Mutations in a minibinder designed against an XRE family transcriptional regulator

The starting design was a helical minibinder of 91 residues, modelled with its second and third helices lying against an XRE family transcriptional regulator from Adonisia turfae CCMR0082. All structures and binding effects described here were calculated, and experiments would be needed to confirm them.

Target sequence: MIIFRIAEIMTRYKVTVADLANELEIQPNTVSQWRVGKSKPSIDKLNRIMNAIEDIGDSQQLELFPLNINDILSWKTEKQQKAS

Starting binder sequence: SKRRLRELLREALAGKAAVPEGTEKWHAFRAIASLLRRGMRNVDRFMRDVERARRSGALSEAEVRAAYREGARKHRIFVTYIEQSLEEARS

Predicted starting complex, target first:
Amino acid sequence: MIIFRIAEIMTRYKVTVADLANELEIQPNTVSQWRVGKSKPSIDKLNRIMNAIEDIGDSQQLELFPLNINDILSWKTEKQQKAS
Amino acid sequence: SKRRLRELLREALAGKAAVPEGTEKWHAFRAIASLLRRGMRNVDRFMRDVERARRSGALSEAEVRAAYREGARKHRIFVTYIEQSLEEARS
Repeated sequence: MIIFRIAEIMTRYKVTVADLANELEIQPNTVSQWRVGKSKPSIDKLNRIMNAIEDIGDSQQLELFPLNINDILSWKTEKQQKAS
Repeated sequence: SKRRLRELLREALAGKAAVPEGTEKWHAFRAIASLLRRGMRNVDRFMRDVERARRSGALSEAEVRAAYREGARKHRIFVTYIEQSLEEARS
């Protein structure tokens, strides 16, 4: 099962729940549910999340670590979460 | 490699063209295409960064092989996600 490392990406680029919800024009609870894995964003929402983080994320972190879609996806296995 | 990503991009654009603009399916195909273009740029950057690190000595030969192995693993996850997303958008 593919999972989304949204919490980790938001932390890396210093984007809060409120920041992301405001940028996407959605409820903060929706973002919170994505962060904890209670729900999954649609493909359209995932694309918008990527654009939003590039627009409002910490500029120094984005320069050092350009946002990569491969960093947000993983398989749900015990080893994939510890591979880094 | 980017060959599979280009194939999937053509499929996403064909799907988008076959459905009415503004529909849920249209938005899904458009998003898939956008993510695929990101993926292709990321492959290019990854290849350049690894080769630069090999030439400068920042990565050993073993570390280069490990980087390609991990990159291939992540690439397959992305391709699988896109393939599943295309199937969903068509249904």

On the binder's second helix, Ala31, Ile32 and Leu35 gathered around target Ile43, with Leu35 also reaching target Asn47 and Ile69. Binder Ser34 hydrogen-bonded to target Asn47, and binder Arg38 lay along target Met50 while forming a hydrogen bond to Asn51 and a salt bridge to Glu54. Binder Asn42 and Arg45 met a target loop at Asn68 and Pro66, respectively.

On the third helix, binder Tyr81 sat among target Ile2, Phe4, Ile43, Leu46 and Leu73. Binder Ile77, Phe78 and Thr80 together covered target Ile69 and the strand from Leu73 to Trp75, and binder Lys74 paired with target Asp71. Each step introduced mutations into the template, meaning the best design at that point, and was compared with it.

Step 1. The pair p.Arg45Val/p.Ser85Tyr was predicted to be strongly deleterious. In the template, binder Arg45 rested against target Pro66, and Ser85, on the third helix, only grazed target Ile43. The variant could not be placed on the target with confidence, so its contacts were unknown. Valine may have been too short to reach the loop, or tyrosine too large for the space beside Ile43. The starting design remained the template.

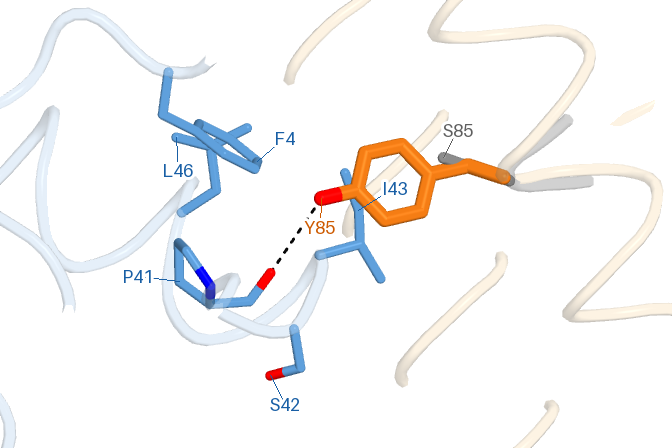
Close-up of p.Ser85Tyr near target Phe4, Ile43 and Leu46, with the old side chain in gray, the new one in orange and target residues in blue. Each close-up shows one of several predicted models, with close polar atoms joined by dashes; the text goes by what most predictions agree on, which may be fewer bonds.

Step 2. On its own, p.Leu35Lys was predicted to be severely deleterious. Binder Leu35 had lain against target Ile43, Asn47 and Ile69, and no reliable binding mode emerged with lysine in its place. Burying a charge between two isoleucines means stripping away its water with little in return, which probably accounted for the loss. Leucine was retained.

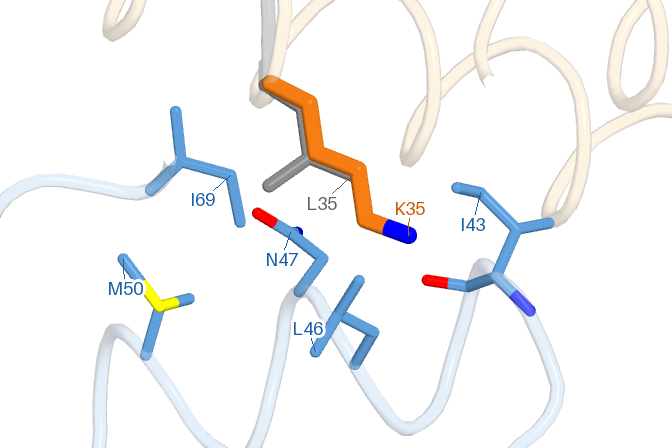
The p.Leu35Lys variant superposed on the template's pose, with target Ile43, Leu46, Asn47, Met50 and Ile69.

Step 3. A deleterious effect was predicted for p.Gln84Glu/p.Ser85Ala. Binder Glu84 skimmed target Ile2 just as glutamine had, while Ala85 made fuller contact with target Ile43 than serine did. These contacts did not explain the decline. A new negative charge near a nonpolar target residue was one possible cause, but the mutations were not separated, and both were dropped.

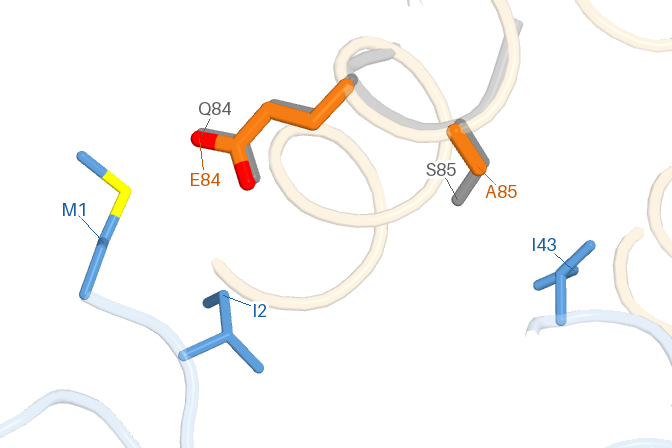
The mutations p.Gln84Glu/p.Ser85Ala beside target Met1, Ile2 and Ile43.

Step 4. The combination p.Ser85Asn/p.Glu87Ala was predicted to be beneficial. Binder Asn85 settled against target Ile43, which serine had only brushed, whereas position 87 had no persistent target contact as either glutamate or alanine. Asparagine may have filled the edge of the interface better, and alanine may have favored the third helix. Since Ala85 had also reached Ile43 in an unsuccessful variant, that contact alone could not be credited. Both mutations were carried into the new template.

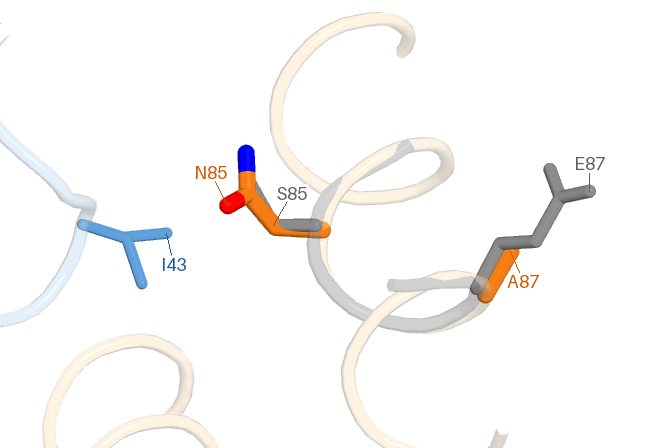
The mutations p.Ser85Asn/p.Glu87Ala, shown with target Ile43.

Step 5. Together, p.Asn42Asp/p.Phe78Tyr were predicted to be deleterious. Binder Asp42 stayed against target Asn68 but exchanged the hydrogen bond to that residue for one to the backbone of Ile69. Binder Tyr78 touched target Ile69 and Leu73, as phenylalanine had. Elsewhere, binder Ala31 traded its packing against target Asn47 for a backbone hydrogen bond, and binder Ile77 gained contact with target Ser74. The cost may have come from a hydroxyl in nonpolar surroundings or from a negative charge near target Asp71. Neither mutation was kept.

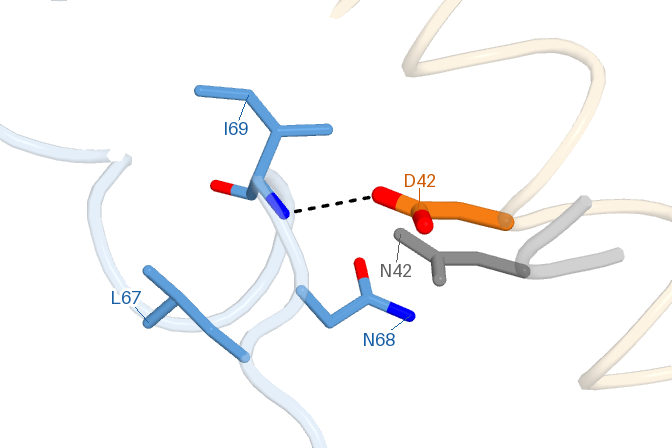
The mutation p.Asn42Asp beside target Leu67, Asn68 and Ile69.

Step 6. The prediction for p.Ile32Leu/p.Ile82Tyr was strongly deleterious. Binder Ile32 had pressed against target Ile43, and binder Ile82 had lain just within reach of it. The modelling gave no dependable arrangement for the new complex. Both replacements were still largely hydrophobic, suggesting a problem of shape or size, although either could have been responsible. The template kept both isoleucines.

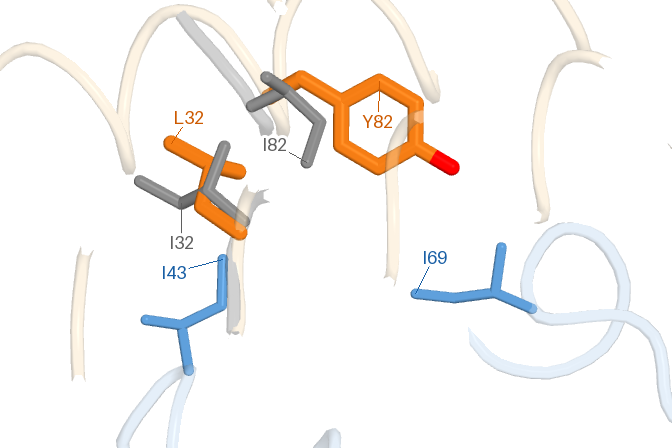
The p.Ile32Leu/p.Ile82Tyr variant overlaid on the template's pose, with target Ile43 and Ile69.

Step 7. Introducing p.Leu35Met/p.Asn85Tyr was predicted to be highly deleterious. In the template, binder Leu35 and Asn85 both contacted target Ile43, from different helices, but the variant's position on the target was uncertain. Methionine preserved the nonpolar character of position 35, whereas tyrosine added considerable bulk at 85. Its presence in the step 1 variant as well cast suspicion on the tyrosine, without yet isolating it. The pair was discarded.

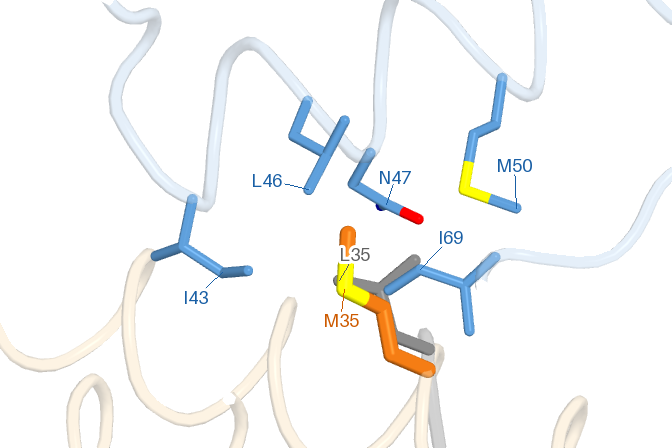
The mutation p.Leu35Met among target Ile43, Leu46, Asn47, Met50 and Ile69.

Step 8. The single mutation p.Met40Leu was predicted to be neutral. Neither side chain at this position on the binder's second helix made lasting contact with the target, so a conservative exchange presumably had little to disturb. Binder Leu35 lost its contact with target Ile69 at no evident cost. The template was unchanged.

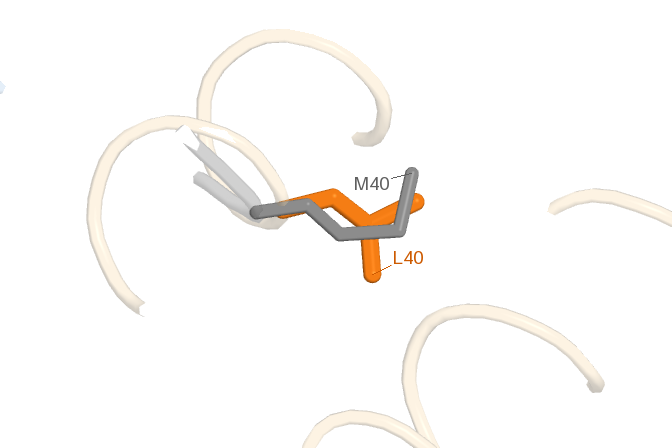
Close-up of p.Met40Leu, with no target residue near enough to be drawn.

Step 9. A large deleterious effect was predicted for p.Ile82Arg. Although binder Ile82 made only marginal contact with target Ile43, the arginine variant had no trustworthy docked position. A long, charged side chain may have intruded on the hydrophobic interface or upset the packing of the binder's own helices. Sparse target contact was thus no guarantee that a position was free to vary, and Ile82 stayed.

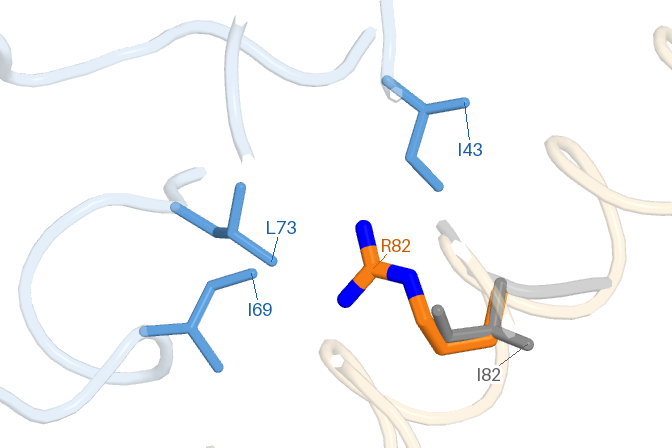
The p.Ile82Arg variant laid over the template's pose, with target Ile43, Ile69 and Leu73.

Step 10. The aromatic exchange p.Tyr81Trp was predicted to be strongly deleterious. Binder Trp81 touched the same target residues as tyrosine: Ile2, Phe4, Ile43, Leu46 and Leu73. However, binder Ile77 came away from target Leu73, and a salt bridge that the template formed between binder Arg73 and target Glu78 disappeared. The larger ring may have occupied the pocket only by shifting the preceding turns of the third helix. Tyrosine was retained.

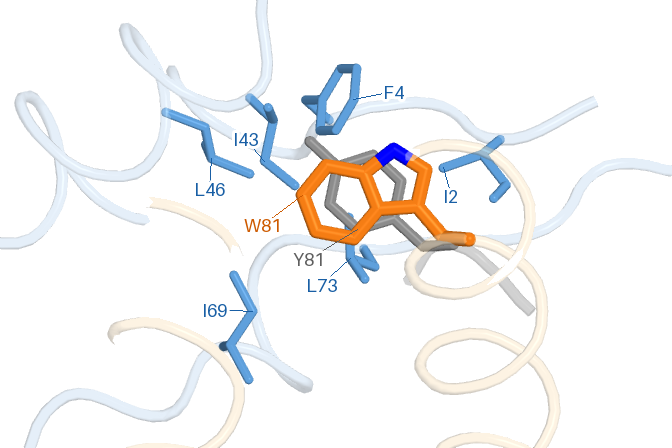
The mutation p.Tyr81Trp among target Ile2, Phe4, Ile43, Leu46, Ile69 and Leu73.

Step 11. Tested alone, p.Leu35Met was predicted to be neutral. Binder Met35 kept leucine's contacts with target Ile43, Asn47 and Ile69 and extended to Leu46 and Met50, while binder Ala31 lost contact with target Asn47. The site appeared to accept another flexible nonpolar side chain, though the wider reach brought no net gain and leucine remained. Because the template was the same as in step 7, this result pointed to Tyr85 as the main liability there.

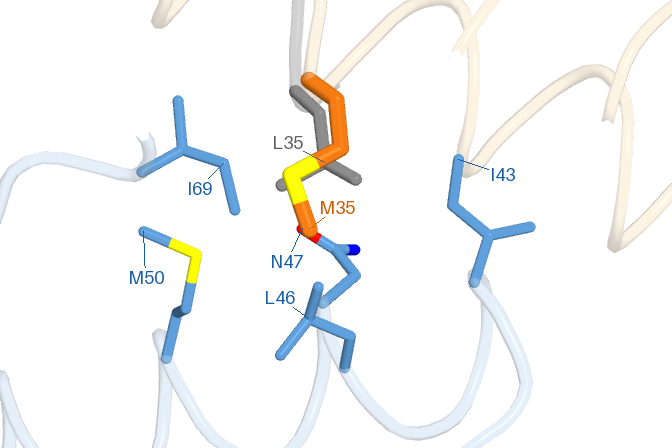
The mutation p.Leu35Met with neighboring target residues Ile43, Leu46, Asn47, Met50 and Ile69.

Step 12. For p.Ala31Arg, the predicted effect was severely deleterious. The small side chain of binder Ala31 had fitted against target Ile43, Asp44 and Asn47, and with arginine no convincing complex was obtained. Although the acidic Asp44 might have offered a partner, the helices probably approached too closely here to admit so large a residue. Alanine was kept.

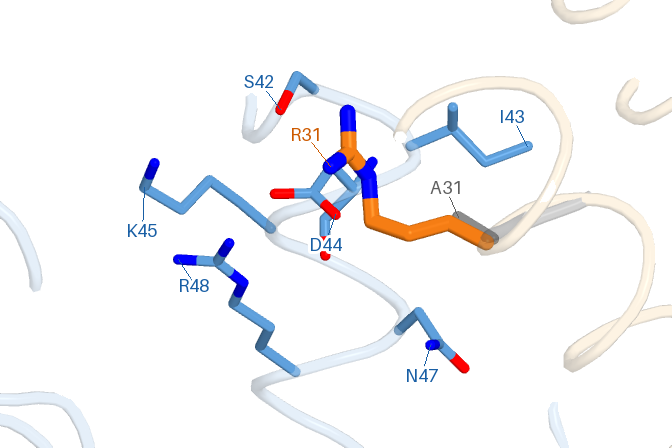
The p.Ala31Arg variant superposed on the template's pose, near target Ile43, Asp44, Asn47 and Arg48.

Step 13. The pair p.His75Asn/p.Asn85Ser was predicted to be neutral. Binder position 75 remained at the fringe of target Asn70, and the restored Ser85 kept contact with target Ile43. Binder Asn42 moved its hydrogen bond from target Asn68 to the Ile69 backbone. Binder Ile77 and Thr80 gained contact with target Ser74 and Ile2, respectively, while binder Leu35 lost target Ile69. These shifts seemed to balance, and the tolerance of serine left it doubtful that Asn85 alone had produced the gain in step 4. The template was not replaced.

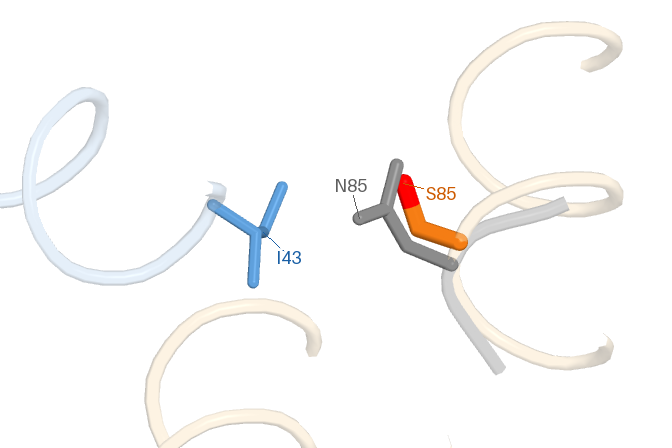
The mutation p.Asn85Ser next to target Ile43.

Step 14. The mutation p.Gly39Gln was predicted to be beneficial. Binder Gly39, on the second helix, had made no steady contact with the target, whereas glutamine reached across to hydrogen-bond with target Asn70. Its amide suited that polar neighbor, and replacing a flexible glycine may also have steadied the helix. With no accompanying mutation, the gain could be assigned to this position, and the variant became the template.

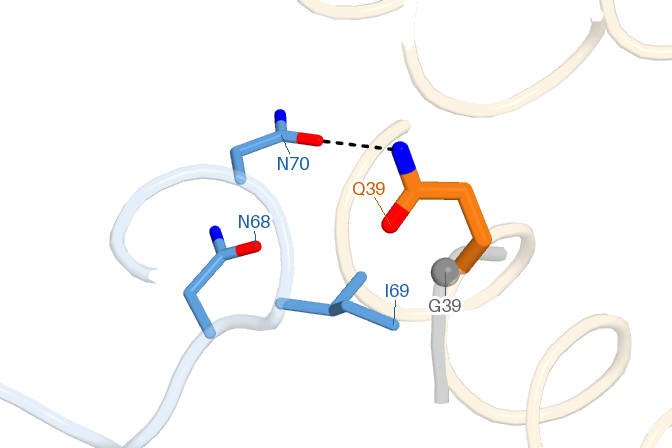
The mutation p.Gly39Gln beside target Asn68, Ile69 and Asn70.

Step 15. Modelling predicted p.Tyr81Glu to be strongly deleterious. The ring of binder Tyr81 had occupied the pocket formed by target Ile2, Phe4, Ile43, Leu46 and Leu73, and the glutamate variant found no well-defined seat on the target. It probably both left the pocket underfilled and brought a charge into it. Taken with step 10, this suggested a need for an aromatic ring of about tyrosine's size, and Tyr81 stayed.

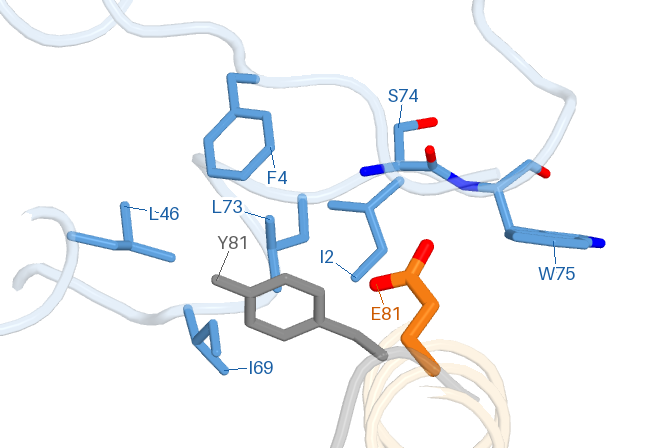
The mutation p.Tyr81Glu with target Ile2, Phe4, Leu46, Ile69, Leu73 and Trp75.

Step 16. The substitution p.Phe78Trp was likewise predicted to be strongly deleterious. In this template, binder Phe78 leaned on target Ile69. Tryptophan kept that contact and added target Leu73, but binder Ile77 lost its own contact with Leu73. As at position 81, a larger ring seemed to displace a neighbor, although this modest rearrangement did not fully explain the size of the effect. Phenylalanine was retained.

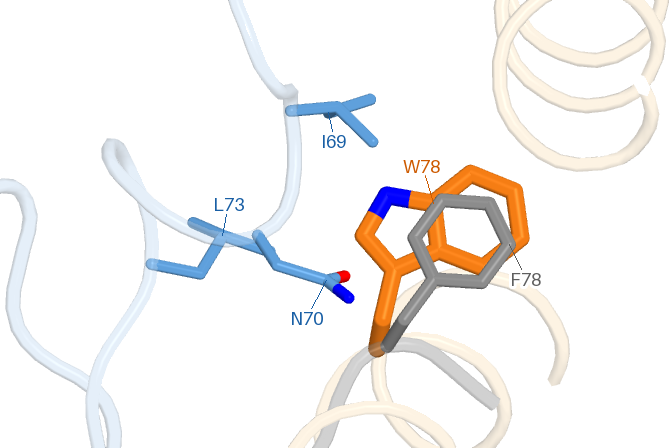
The mutation p.Phe78Trp beside target Ile69, Asn70 and Leu73.

Step 17. In combination, p.Asn42Ser/p.Asn85Ser were predicted to be deleterious. Binder Ser42 lost the hydrogen bond to target Asn68 and scarcely reached it, and Ser85 retained only a glancing contact with target Ile43. The salt bridge from binder Lys74 to target Asp71 also disappeared, as did the contact of binder Ile77 with target Leu73. The tolerance of Ser85 in step 13 made the shortened side chain at 42 the likelier cause, though the backgrounds differed. Both asparagines were kept.

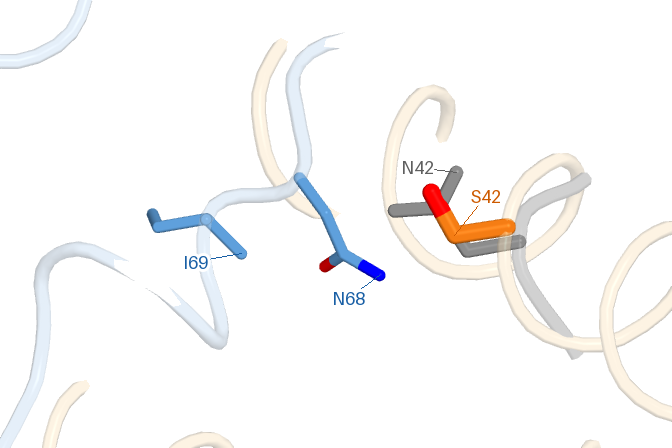
The mutation p.Asn42Ser near target Asn68 and Ile69.

Step 18. A strongly deleterious outcome was predicted for p.Arg38Tyr/p.Gln84Met. Binder Tyr38 still lay against target Met50 and hydrogen-bonded to Asn51, but it replaced the salt bridge to Glu54 with packing and an uncharged hydrogen bond. Binder Met84, like glutamine, made only slight contact with target Ile2. Binder Gln39, Lys74 and Ile77 lost their respective interactions with target Asn70, Asp71 and Leu73. Removing the positive charge opposite Glu54 was a plausible cause, but it was not tested separately, and neither mutation was adopted.

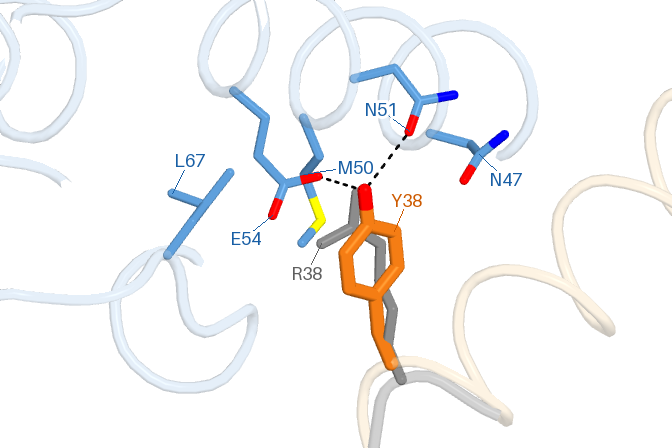
The mutation p.Arg38Tyr among target Asn47, Met50, Asn51, Glu54 and Leu67.

Step 19. The pair p.Ala31Gly/p.Arg45Tyr was predicted to be deleterious. Binder Gly31 made a backbone hydrogen bond to target Asn47 but gave up alanine's packing against Ile43, Asp44 and Asn47. Binder Tyr45 did not maintain arginine's contact with target Pro66. In addition, binder Leu35 lost target Ile69, while binder Thr80 gained target Ile2. Lost packing at either mutated site, or the weak helix propensity of glycine, could have contributed. The template stood.

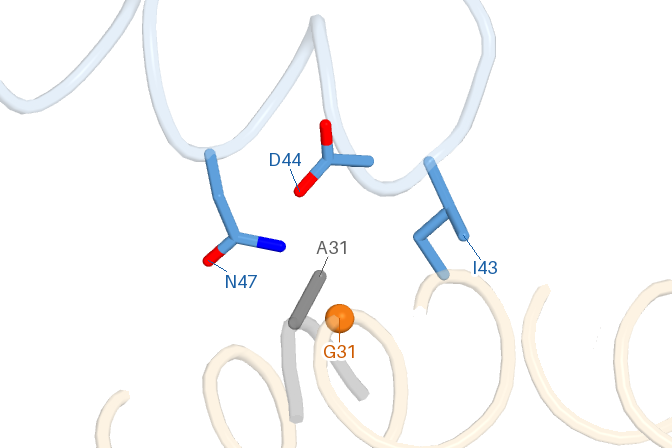
The mutation p.Ala31Gly facing target Ile43, Asp44 and Asn47.

The best design overall came from step 14 and differed from the start by p.Gly39Gln/p.Ser85Asn/p.Glu87Ala. It was predicted to be a large improvement on the starting design, with a confidently modelled interface. That interface included the hydrogen bond from binder Gln39 to target Asn70, the salt bridge from binder Arg73 to target Glu78, and contact between binder His27 and target Asp44.

Final binder sequence: SKRRLRELLREALAGKAAVPEGTEKWHAFRAIASLLRRQMRNVDRFMRDVERARRSGALSEAEVRAAYREGARKHRIFVTYIEQNLAEARS

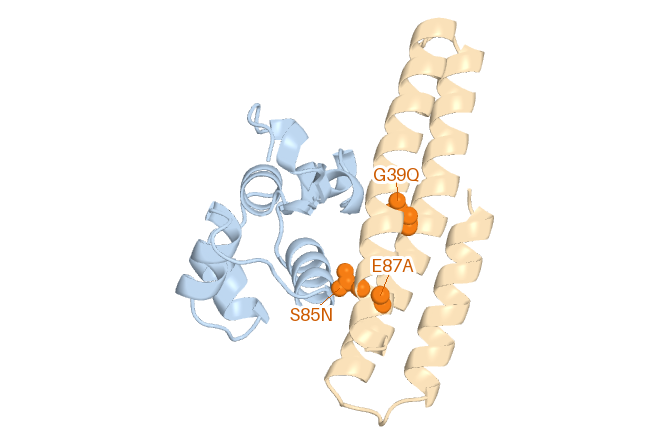
The final complex, with the target in pale blue, the binder in pale orange and the side chains that differ from the start as orange spheres.

The predictions favored a closely fitted nonpolar center over target Ile43, Ile69, Leu73 and the pocket lined by Ile2, Phe4 and Leu46. On the binder, this meant tyrosine at 81, phenylalanine at 78, leucine or methionine at 35, alanine at 31 and isoleucine at 82, supported by Ile32 and Ile77. Around that center, they favored polar side chains long enough to reach a partner, most clearly Gln39 opposite target Asn70. Binder Arg38 opposite target Glu54, Asn42 at the target loop and a small residue such as asparagine at 85 also appeared worth keeping, on the weaker evidence of paired mutations. The predictions disfavored charged residues at binder positions 31, 35, 81 and 82, tryptophan at 78 or 81, and tyrosine at 85, and gave no preference to a side chain merely for touching more of the target.